# Fitting a nanobody to a cyanobacterial DUF7734 domain

A surface that mixes exposed hydrophobic side chains with charges and free backbone groups makes two demands: a binder must cover the greasy parts without stranding the polar ones. That was the problem posed by this site on a DUF7734 domain-containing protein from Cyanophyceae. All structures and binding outcomes here were predicted from models of the target–nanobody complex, and none was measured.

Target: MTNLPSLAARLENYTLKYPQEILLVHTLIDGEEDMVLVFKGFSSSLIRPTAYDPEVPVLPETAVVTSIDQLKSPYQPQSPQYIAQNISLESFIAKITALGL

Starting nanobody: QVQLVESGGGVVQAGGSLRLSCAASGSDSVFLASAWYRQAPGNVRRLVAAIFDFGGKINYEDSVRGRFTISRDNAENTVSLQMNSLKPEDTAIYYCNVVSLDYRTETITRSWGQGTQVTVSS

Computed backbone of the complex, before any changes:
């Protein structure tokens, strides 16, 4: 329990192991939708400017992850290359746990 | 690096309309999300509207829903905010915000404009 990384760290570690993948994490924080992009070991909120304040985590414990999408890197805005869409948090966690992440 | 220039602010009577524009230049970056924020005196900067690249999803603050429309022109690298039925409480400095991906460095960058004043008089 005390040795488990945070959700954000686990997702970041996944994208370090699989640098050809981007994760798009759909969230609700205080009833407001946000998207968190995770790739190459970094995570960034697409709305909230959390990078300015190290006290504000990208995925706070109050965040509700509604789904995760997997995309191929690099991101192609005109033709996004989805590997999978609308993965539940539980299913994705099971996947990365089985990979030792 | 992405440079943002806002325009279209000004003084307008309540019930009037303004259109804000934010032009982005100086980078071969891909825009992942574009947004308008506003800050009234003595208050924190708050999200007004956002448009995501992923599926074109759009979020609005409840107080502007139905009155404001955010849009993006990828060919001209601009994001706009059409503000209709303006109210005195919409008075604020409006800031453009862009989250972009730089393909060369593979980094995500958040850029802010300098702000444009909107004043709605009764």
């Amino acid at each position: 329990m005390t040795n488990l990384p945070s959700l954000a760290a686990r997702l970041e570690n996944y994208t370090l192991k699989y640098p050809q993948e981007i994760l798009l994490v759909h969230t609700l924080i205080d009833g407001e939708e946000d998207m968190v992009l995770v790739f190459k070991g970094f995570s960034s909120s697409l709305i909230r400017p959390t990078a300015y304040d190290p006290e504000v985590p990208v995925l706070p414990e109050t965040a509700v992850v509604t789904s995760i999408d997997q995309l191929k890197s690099p991101y192609q805005p005109q033709s996004p290359q989805y590997i999978a869409q609308n993965i539940s948090l539980e299913s994705f966690i099971a996947k990365i746990t089985a990979l030792g992440l | 690096q992405v440079q943002l220039v806002e325009s279209g602010g000004g003084v307008v009577q309540a019930g009037g309309s303004l259109r804000l524009s934010c032009a982005a230049s100086g980078s071969d970056s891909v825009f992942l999300a574009s947004a308008w924020y506003r800050q009234a005196p003595g208050n924190v900067r708050r999200l007004v509207a956002a448009i995501f690249d992923f599926g074109g999803k759009i979020n609005y603050e409840d107080s502007v829903r139905g009155r404001f429309t955010i849009s993006r022109d990828n060919a001209e690298n601009t994001v706009s905010l059409q503000m209709n039925s303006l109210k005195p409480e919409d008075t604020a400095i409006y800031y453009c915000n862009v989250v972009s991906l730089d393909y060369r460095t593979e980094t995500i960058t958040r850029s802010w404009g300098q702000g444009t004043q909107v004043t709605v008089s009764s």

Numbering runs sequentially along each chain and follows no antibody scheme. At the outset, the nanobody's CDR2 covered the target's strand residues L24, M35 and L37 and reached its loop residues L46, I47 and Y75. CDR1 also met L46 and Y75, while CDR3 stretched from the target's F39 and K40 to P49. Each step edited the nanobody and was compared with the incumbent, the best design up to then.

## Step 1: F31I, S34A and L101M

With F31I and S34A in CDR1 and L101M in CDR3, predicted affinity increased. L101 had only grazed the target's F39 and Y75, whereas the flexible methionine settled against F39. Positions 31 and 34 made no lasting contact before or after, and the binder's Y103 lost its hold on target Y75. Better coverage of F39 may explain the gain, though no edit was tested alone. This design became the incumbent.

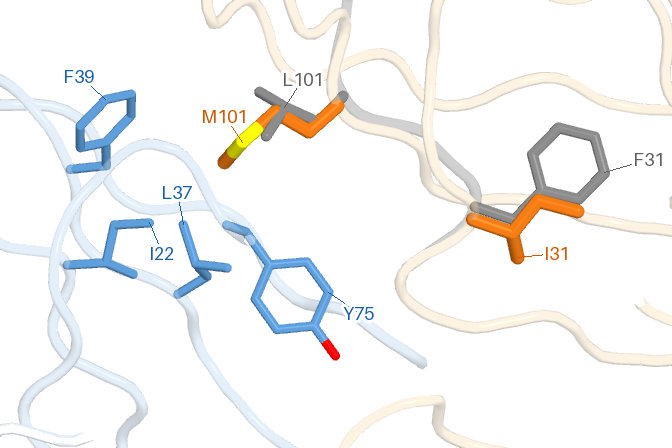
L101M and F31I near target I22, L37, F39 and Y75, with old side chains gray, new ones orange and target residues blue. Dashes in these pictures mark polar contacts in a single prediction; a bond that most other predictions lack is treated as absent in the text.

## Step 2: I108L and R110N

Two CDR3 edits, I108L and R110N, weakened predicted binding. Position 108 kept target L37 and traded S44 for F39. R110 had donated a hydrogen bond to the backbone of target S45, but asparagine merely brushed R48, P49 and T50, probably being too short for that role. The incumbent stayed.

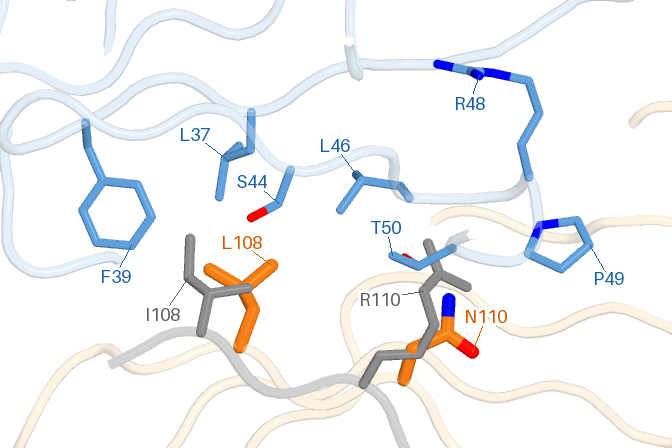
R110N and I108L beside target L37, F39, S44, R48, P49 and T50.

## Step 3: L32F, N59G and R110Q

Combining L32F, N59G and R110Q brought a large predicted loss. In CDR1, phenylalanine kept target Y75 but shifted from L46 to L37, and in CDR2 glycine gave up a faint contact with target E33. Q110 actually added hydrogen bonds, reaching target R48 and T50 as well as S45. However, the binder's V30, A50 and F54 lost target P77, I47 and M35, respectively. New contacts apparently could not offset that disturbed packing, and the edits were dropped.

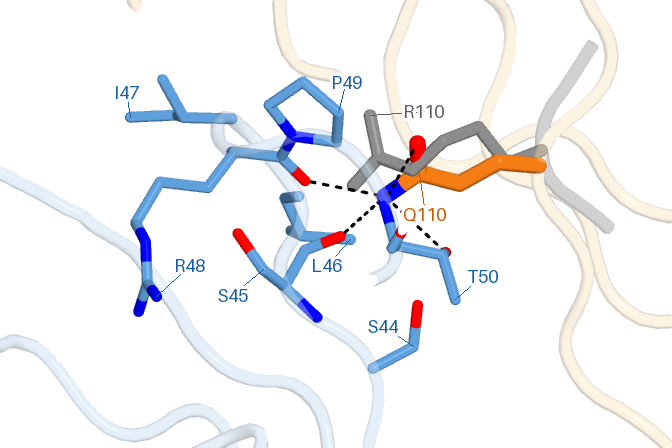
R110Q along the target segment from S44 to T50.

## Step 4: A50Y and E106D

A50Y and E106D left predicted affinity essentially unchanged. At position 50 in CDR2, tyrosine kept alanine's contact with target I47 and added a hydrogen bond to E33, although the binder's framework L47 lost touch with I47. In CDR3, the shorter aspartate preserved both the salt bridge to target K40 and the contact with F39. The pair was tolerated but not kept.

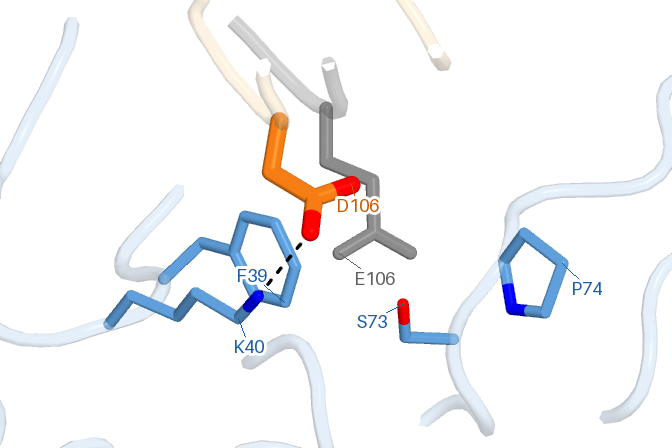
E106D with target F39, K40, S73 and P74.

## Step 5: L32D and F52L

Predicted binding was far weaker with L32D and F52L. L32 had rested on target L46 and Y75, and CDR2's F52 on M35, L46 and I47. The variant could not be placed reliably on the target, so its contacts were unknown. Putting a carboxylate against a hydrophobic patch while shrinking another residue on that patch was a plausible cause. The incumbent stood.

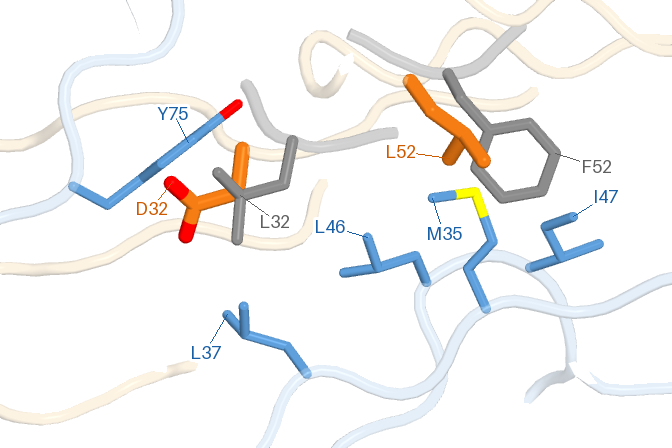
F52L and L32D with target M35, L37, L46, I47 and Y75.

## Step 6: V99L and E106Q

The variant carrying V99L and E106Q, both in CDR3, was predicted to bind more weakly. The larger L99 kept target L46 and added S44, but the binder's L32 lost L46, perhaps through crowding. Neutral Q106 stayed on target F39 and hydrogen-bonded to S73, yet forfeited the salt bridge to K40. Either edit could have been costly, and neither was retained.

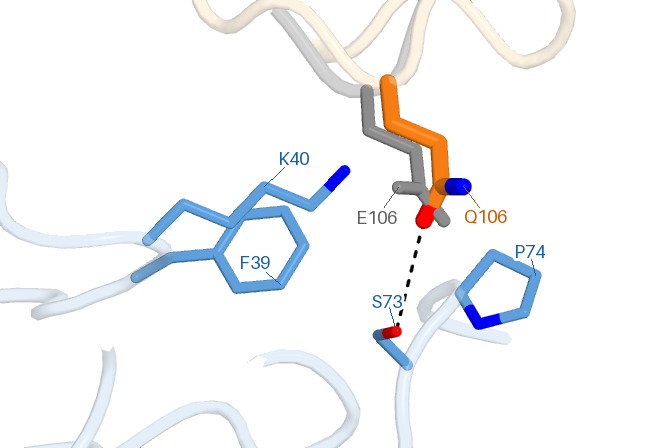
E106Q near target F39, K40, S73 and P74.

## Step 7: N59Y and E106L

Predicted affinity decreased sharply with N59Y and E106L. Tyrosine found no stable partner where asparagine had skimmed target E33, and the binder's A50 slipped off target I47. Leucine still met target F39 but could not pair with K40. Alongside steps 4 and 6, this suggested that charge mattered more than length at position 106, although N59Y may have shared in the loss. The incumbent held.

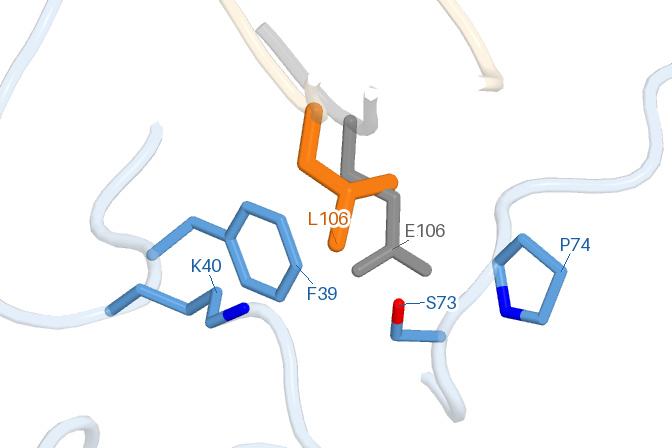
E106L against target F39, K40, S73 and P74.

## Step 8: D53Y and R110K

D53Y with R110K produced a predicted loss. In CDR2, D53 had lain against target Y75 and hydrogen-bonded to it, a good use of a small acceptor beside a phenol. Tyrosine did neither. K110 kept the backbone bond to target S45 and added bonds to R48 and T50, so the contacts pointed more toward position 53 as the cause. Both edits were discarded.

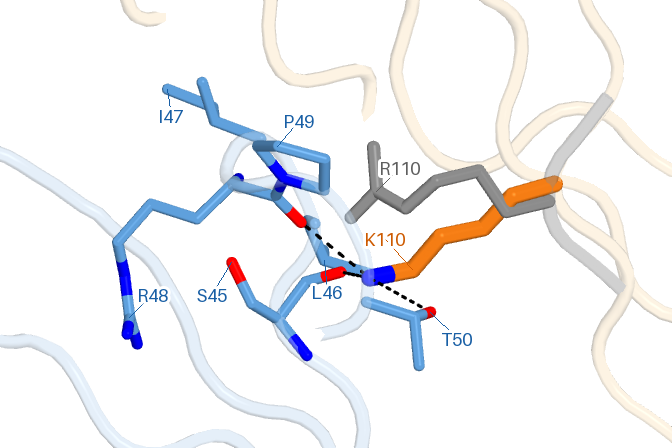
R110K beside the target segment from S45 to T50.

## Step 9: F52H and F54A

With F52H and F54A, the nanobody was predicted to bind far more weakly. These CDR2 phenylalanines had together covered target L24, M35, L37, L46, I47 and Y75. No dependable complex emerged after the edits. Histidine made one ring polar and alanine removed the other, which presumably left much of the hydrophobic patch without a partner. The incumbent remained.

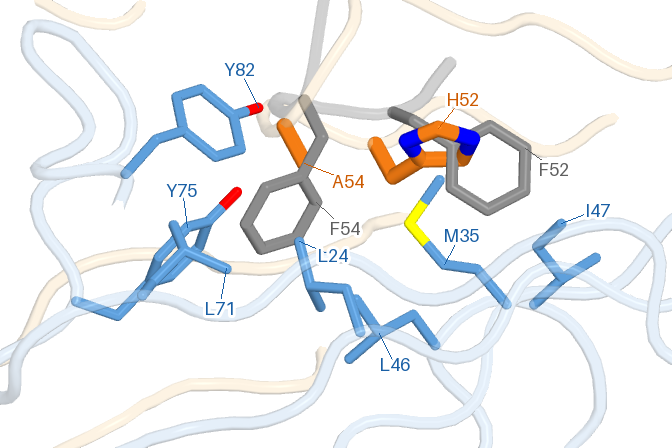
F54A and F52H with target L24, M35, L46, I47, L71, Y75 and Y82.

## Step 10: V30W and R104A

V30W and R104A gave stronger predicted binding. In CDR1, valine had touched target Y75 and P77, while tryptophan lay against P77 alone. Position 104 in CDR3 had no persistent contact as either residue, and the binder's N59 gained packing against target E33. An indole offers a broad face to a proline ring, which may have helped, but the contacts did not establish which edit mattered. Both passed into the new incumbent.

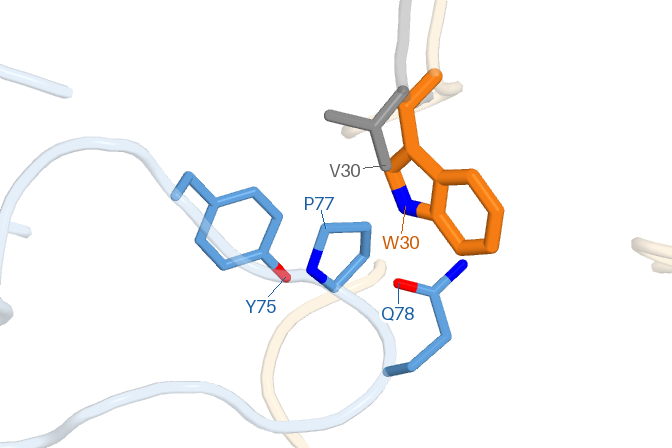
V30W near target Y75, P77 and Q78.

## Step 11: F54Y, N59W and Y103D

A large predicted loss followed F54Y, N59W and Y103D. F54 had sat among target L24, M35, L37, L46 and Y75, while N59 and Y103 had hydrogen-bonded to the backbones of target E33 and Y75. The variant's position on the target was too uncertain to interpret. A hydroxyl may have been unwelcome in F54's hydrophobic surroundings, but the other two edits were drastic enough to matter. None was adopted.

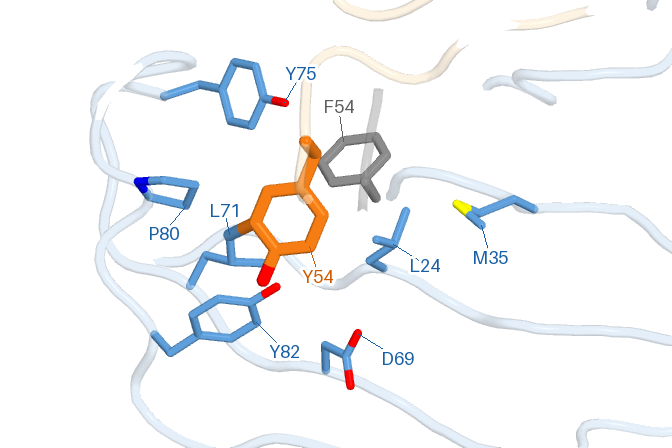
F54Y among target L24, M35, L71, Y75 and Y82.

## Step 12: F52V, D53L and R110G

F52V, D53L and R110G together decreased predicted affinity steeply. In the incumbent, F52 spanned target D34, M35, L46 and I47, D53 bonded to Y75, and R110 bonded to the backbone at S45, I47 and R48. The variant had no trustworthy binding mode. Valine lacked the reach of phenylalanine, and neither leucine nor glycine could make side-chain hydrogen bonds, so all three were suspects. The incumbent was kept.

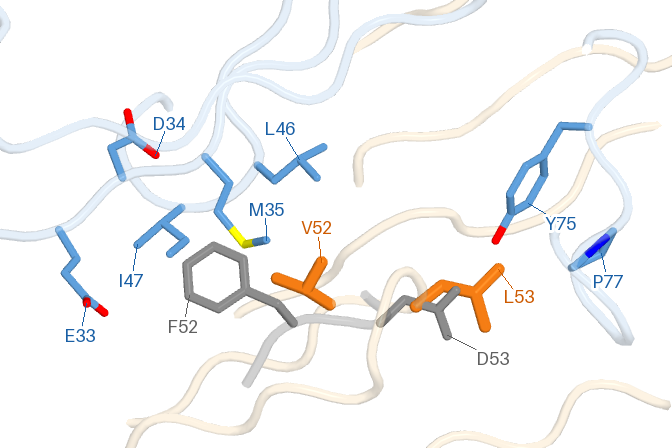
F52V and D53L with target D34, M35, L46, I47 and Y75.

## Step 13: F52I, F54R and K57R

Three CDR2 edits, F52I, F54R and K57R, made predicted binding much weaker. K57 had lain along target M35 and formed a salt bridge with E33, which arginine could in principle preserve. The modelled complex was unreliable, but the likelier trouble was a charge at F54's hydrophobic site, together with a shorter, branched residue at 52. The variant was set aside.

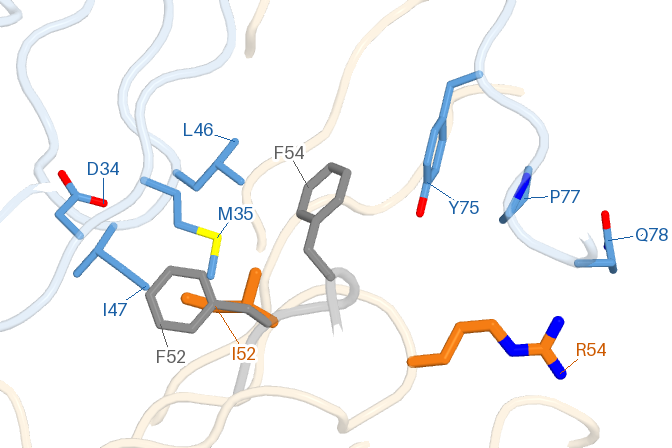
F54R and F52I, with the variant laid onto the earlier design's pose, near target M35, L46, I47 and Y75.

## Step 14: V99I and R110K

Although chemically conservative, V99I and R110K lowered predicted affinity. I99 still met target L46, but the binder's L32 lost that contact, as in step 6, again hinting at crowding. Lysine exchanged arginine's backbone bonds and P49 contact for a hydrogen bond to target S44 and a contact with A51. Either change might have explained the loss, and the incumbent was unchanged.

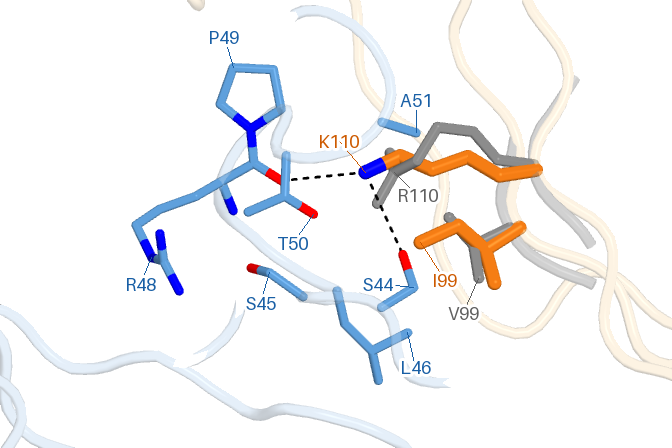
R110K and V99I, with the old binder laid onto the new pose, beside target S44, S45, L46, P49 and A51.

## Step 15: D53W and Y103R

The design with D53W and Y103R was predicted to bind more weakly. Both original residues had hydrogen-bonded to target Y75, and neither replacement engaged the target consistently. The binder's F54 also lost target L24, M35 and L37, suggesting that the small D53 had helped to seat its neighbor. These edits were not carried forward.

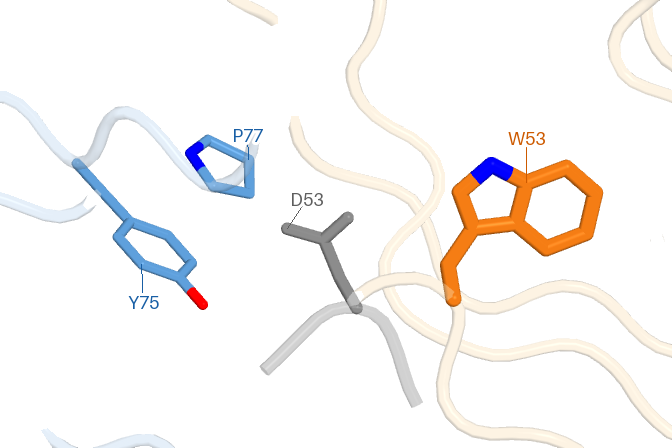
D53W next to target Y75 and P77.

## Step 16: A33G and N97Y

A33G and N97Y yielded a predicted gain. At the base of CDR3, asparagine had scarcely reached target I47, whereas tyrosine spread across I47, R48 and P49. In CDR1, glycine retained only a trace of alanine's contact with target L46. The binder's R110 lost its backbone bonds to target S45, I47 and R48, so aromatic packing seemed to compensate, though a contribution from glycine could not be excluded. This became the incumbent.

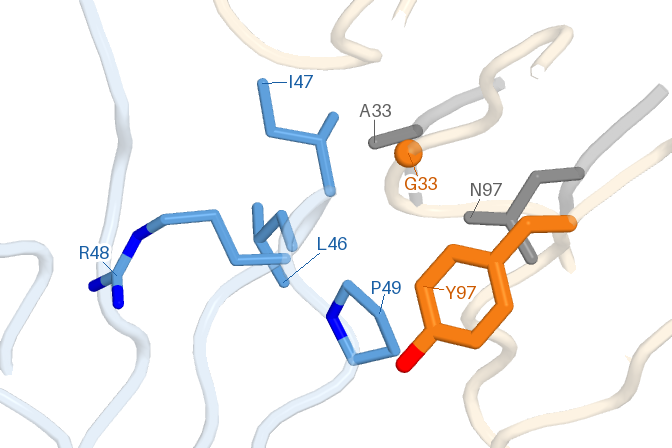
N97Y and A33G with target L46, I47, R48 and P49.

## Step 17: F52M and K57R

Predicted binding held about level with F52M and K57R. Methionine kept all of phenylalanine's target partners, D34, M35, L46 and I47, and added E33. Arginine preserved the E33 salt bridge and gained a backbone hydrogen bond there, but lost M35. Position 52 therefore seemed to need hydrophobic reach more than an aromatic ring. With no clear gain, the incumbent stayed.

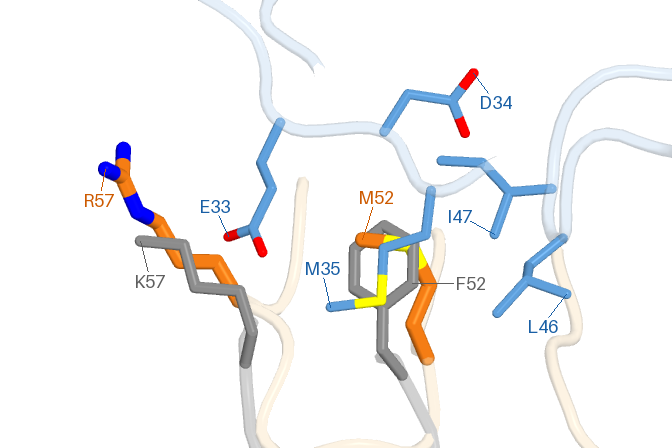
F52M and K57R beside target E33, D34, M35, L46 and I47.

## What this target wants from a binder

The best design came from step 16 and carried V30W, F31I, A33G, S34A, N97Y, L101M and R104A. Its interface was modelled with confidence, and it was predicted to bind far more tightly than the starting nanobody.

Final nanobody: QVQLVESGGGVVQAGGSLRLSCAASGSDSWILGAAWYRQAPGNVRRLVAAIFDFGGKINYEDSVRGRFTISRDNAENTVSLQMNSLKPEDTAIYYCYVVSMDYATETITRSWGQGTQVTVSS

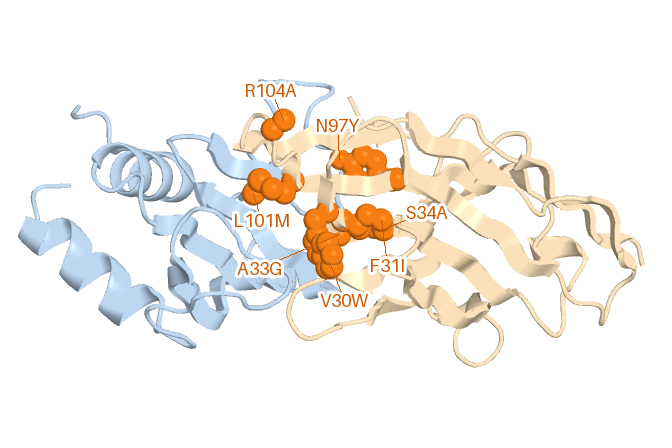
The final complex, with the target pale blue, the binder pale orange and the side chains that differ from the start shown as orange spheres.

Because edits came in groups, the preferences at single positions remained inferences. The predictions favored a hydrophobic center: phenylalanine at binder position 54, phenylalanine or methionine at 52, and L32 and a compact V99 around target L46. Further out, they favored W30 on target P77, Y97 across I47 to P49, and M101 on F39.

The favored polar partners were D53 for target Y75, an acid at 106 for K40, lysine or arginine at 57 for E33, and N59 for the E33 backbone. No variant replacing R110 came out ahead, although its hydrogen bonds proved dispensable once Y97 and G33 were present.

The predictions argued against charged, polar or shortened side chains in the hydrophobic center, extra bulk at 53, 59 or 99, and a neutral residue at 106. Added hydrogen bonds were not enough on their own: the designs predicted to gain kept the CDR2 core intact and placed new hydrophobic side chains around it.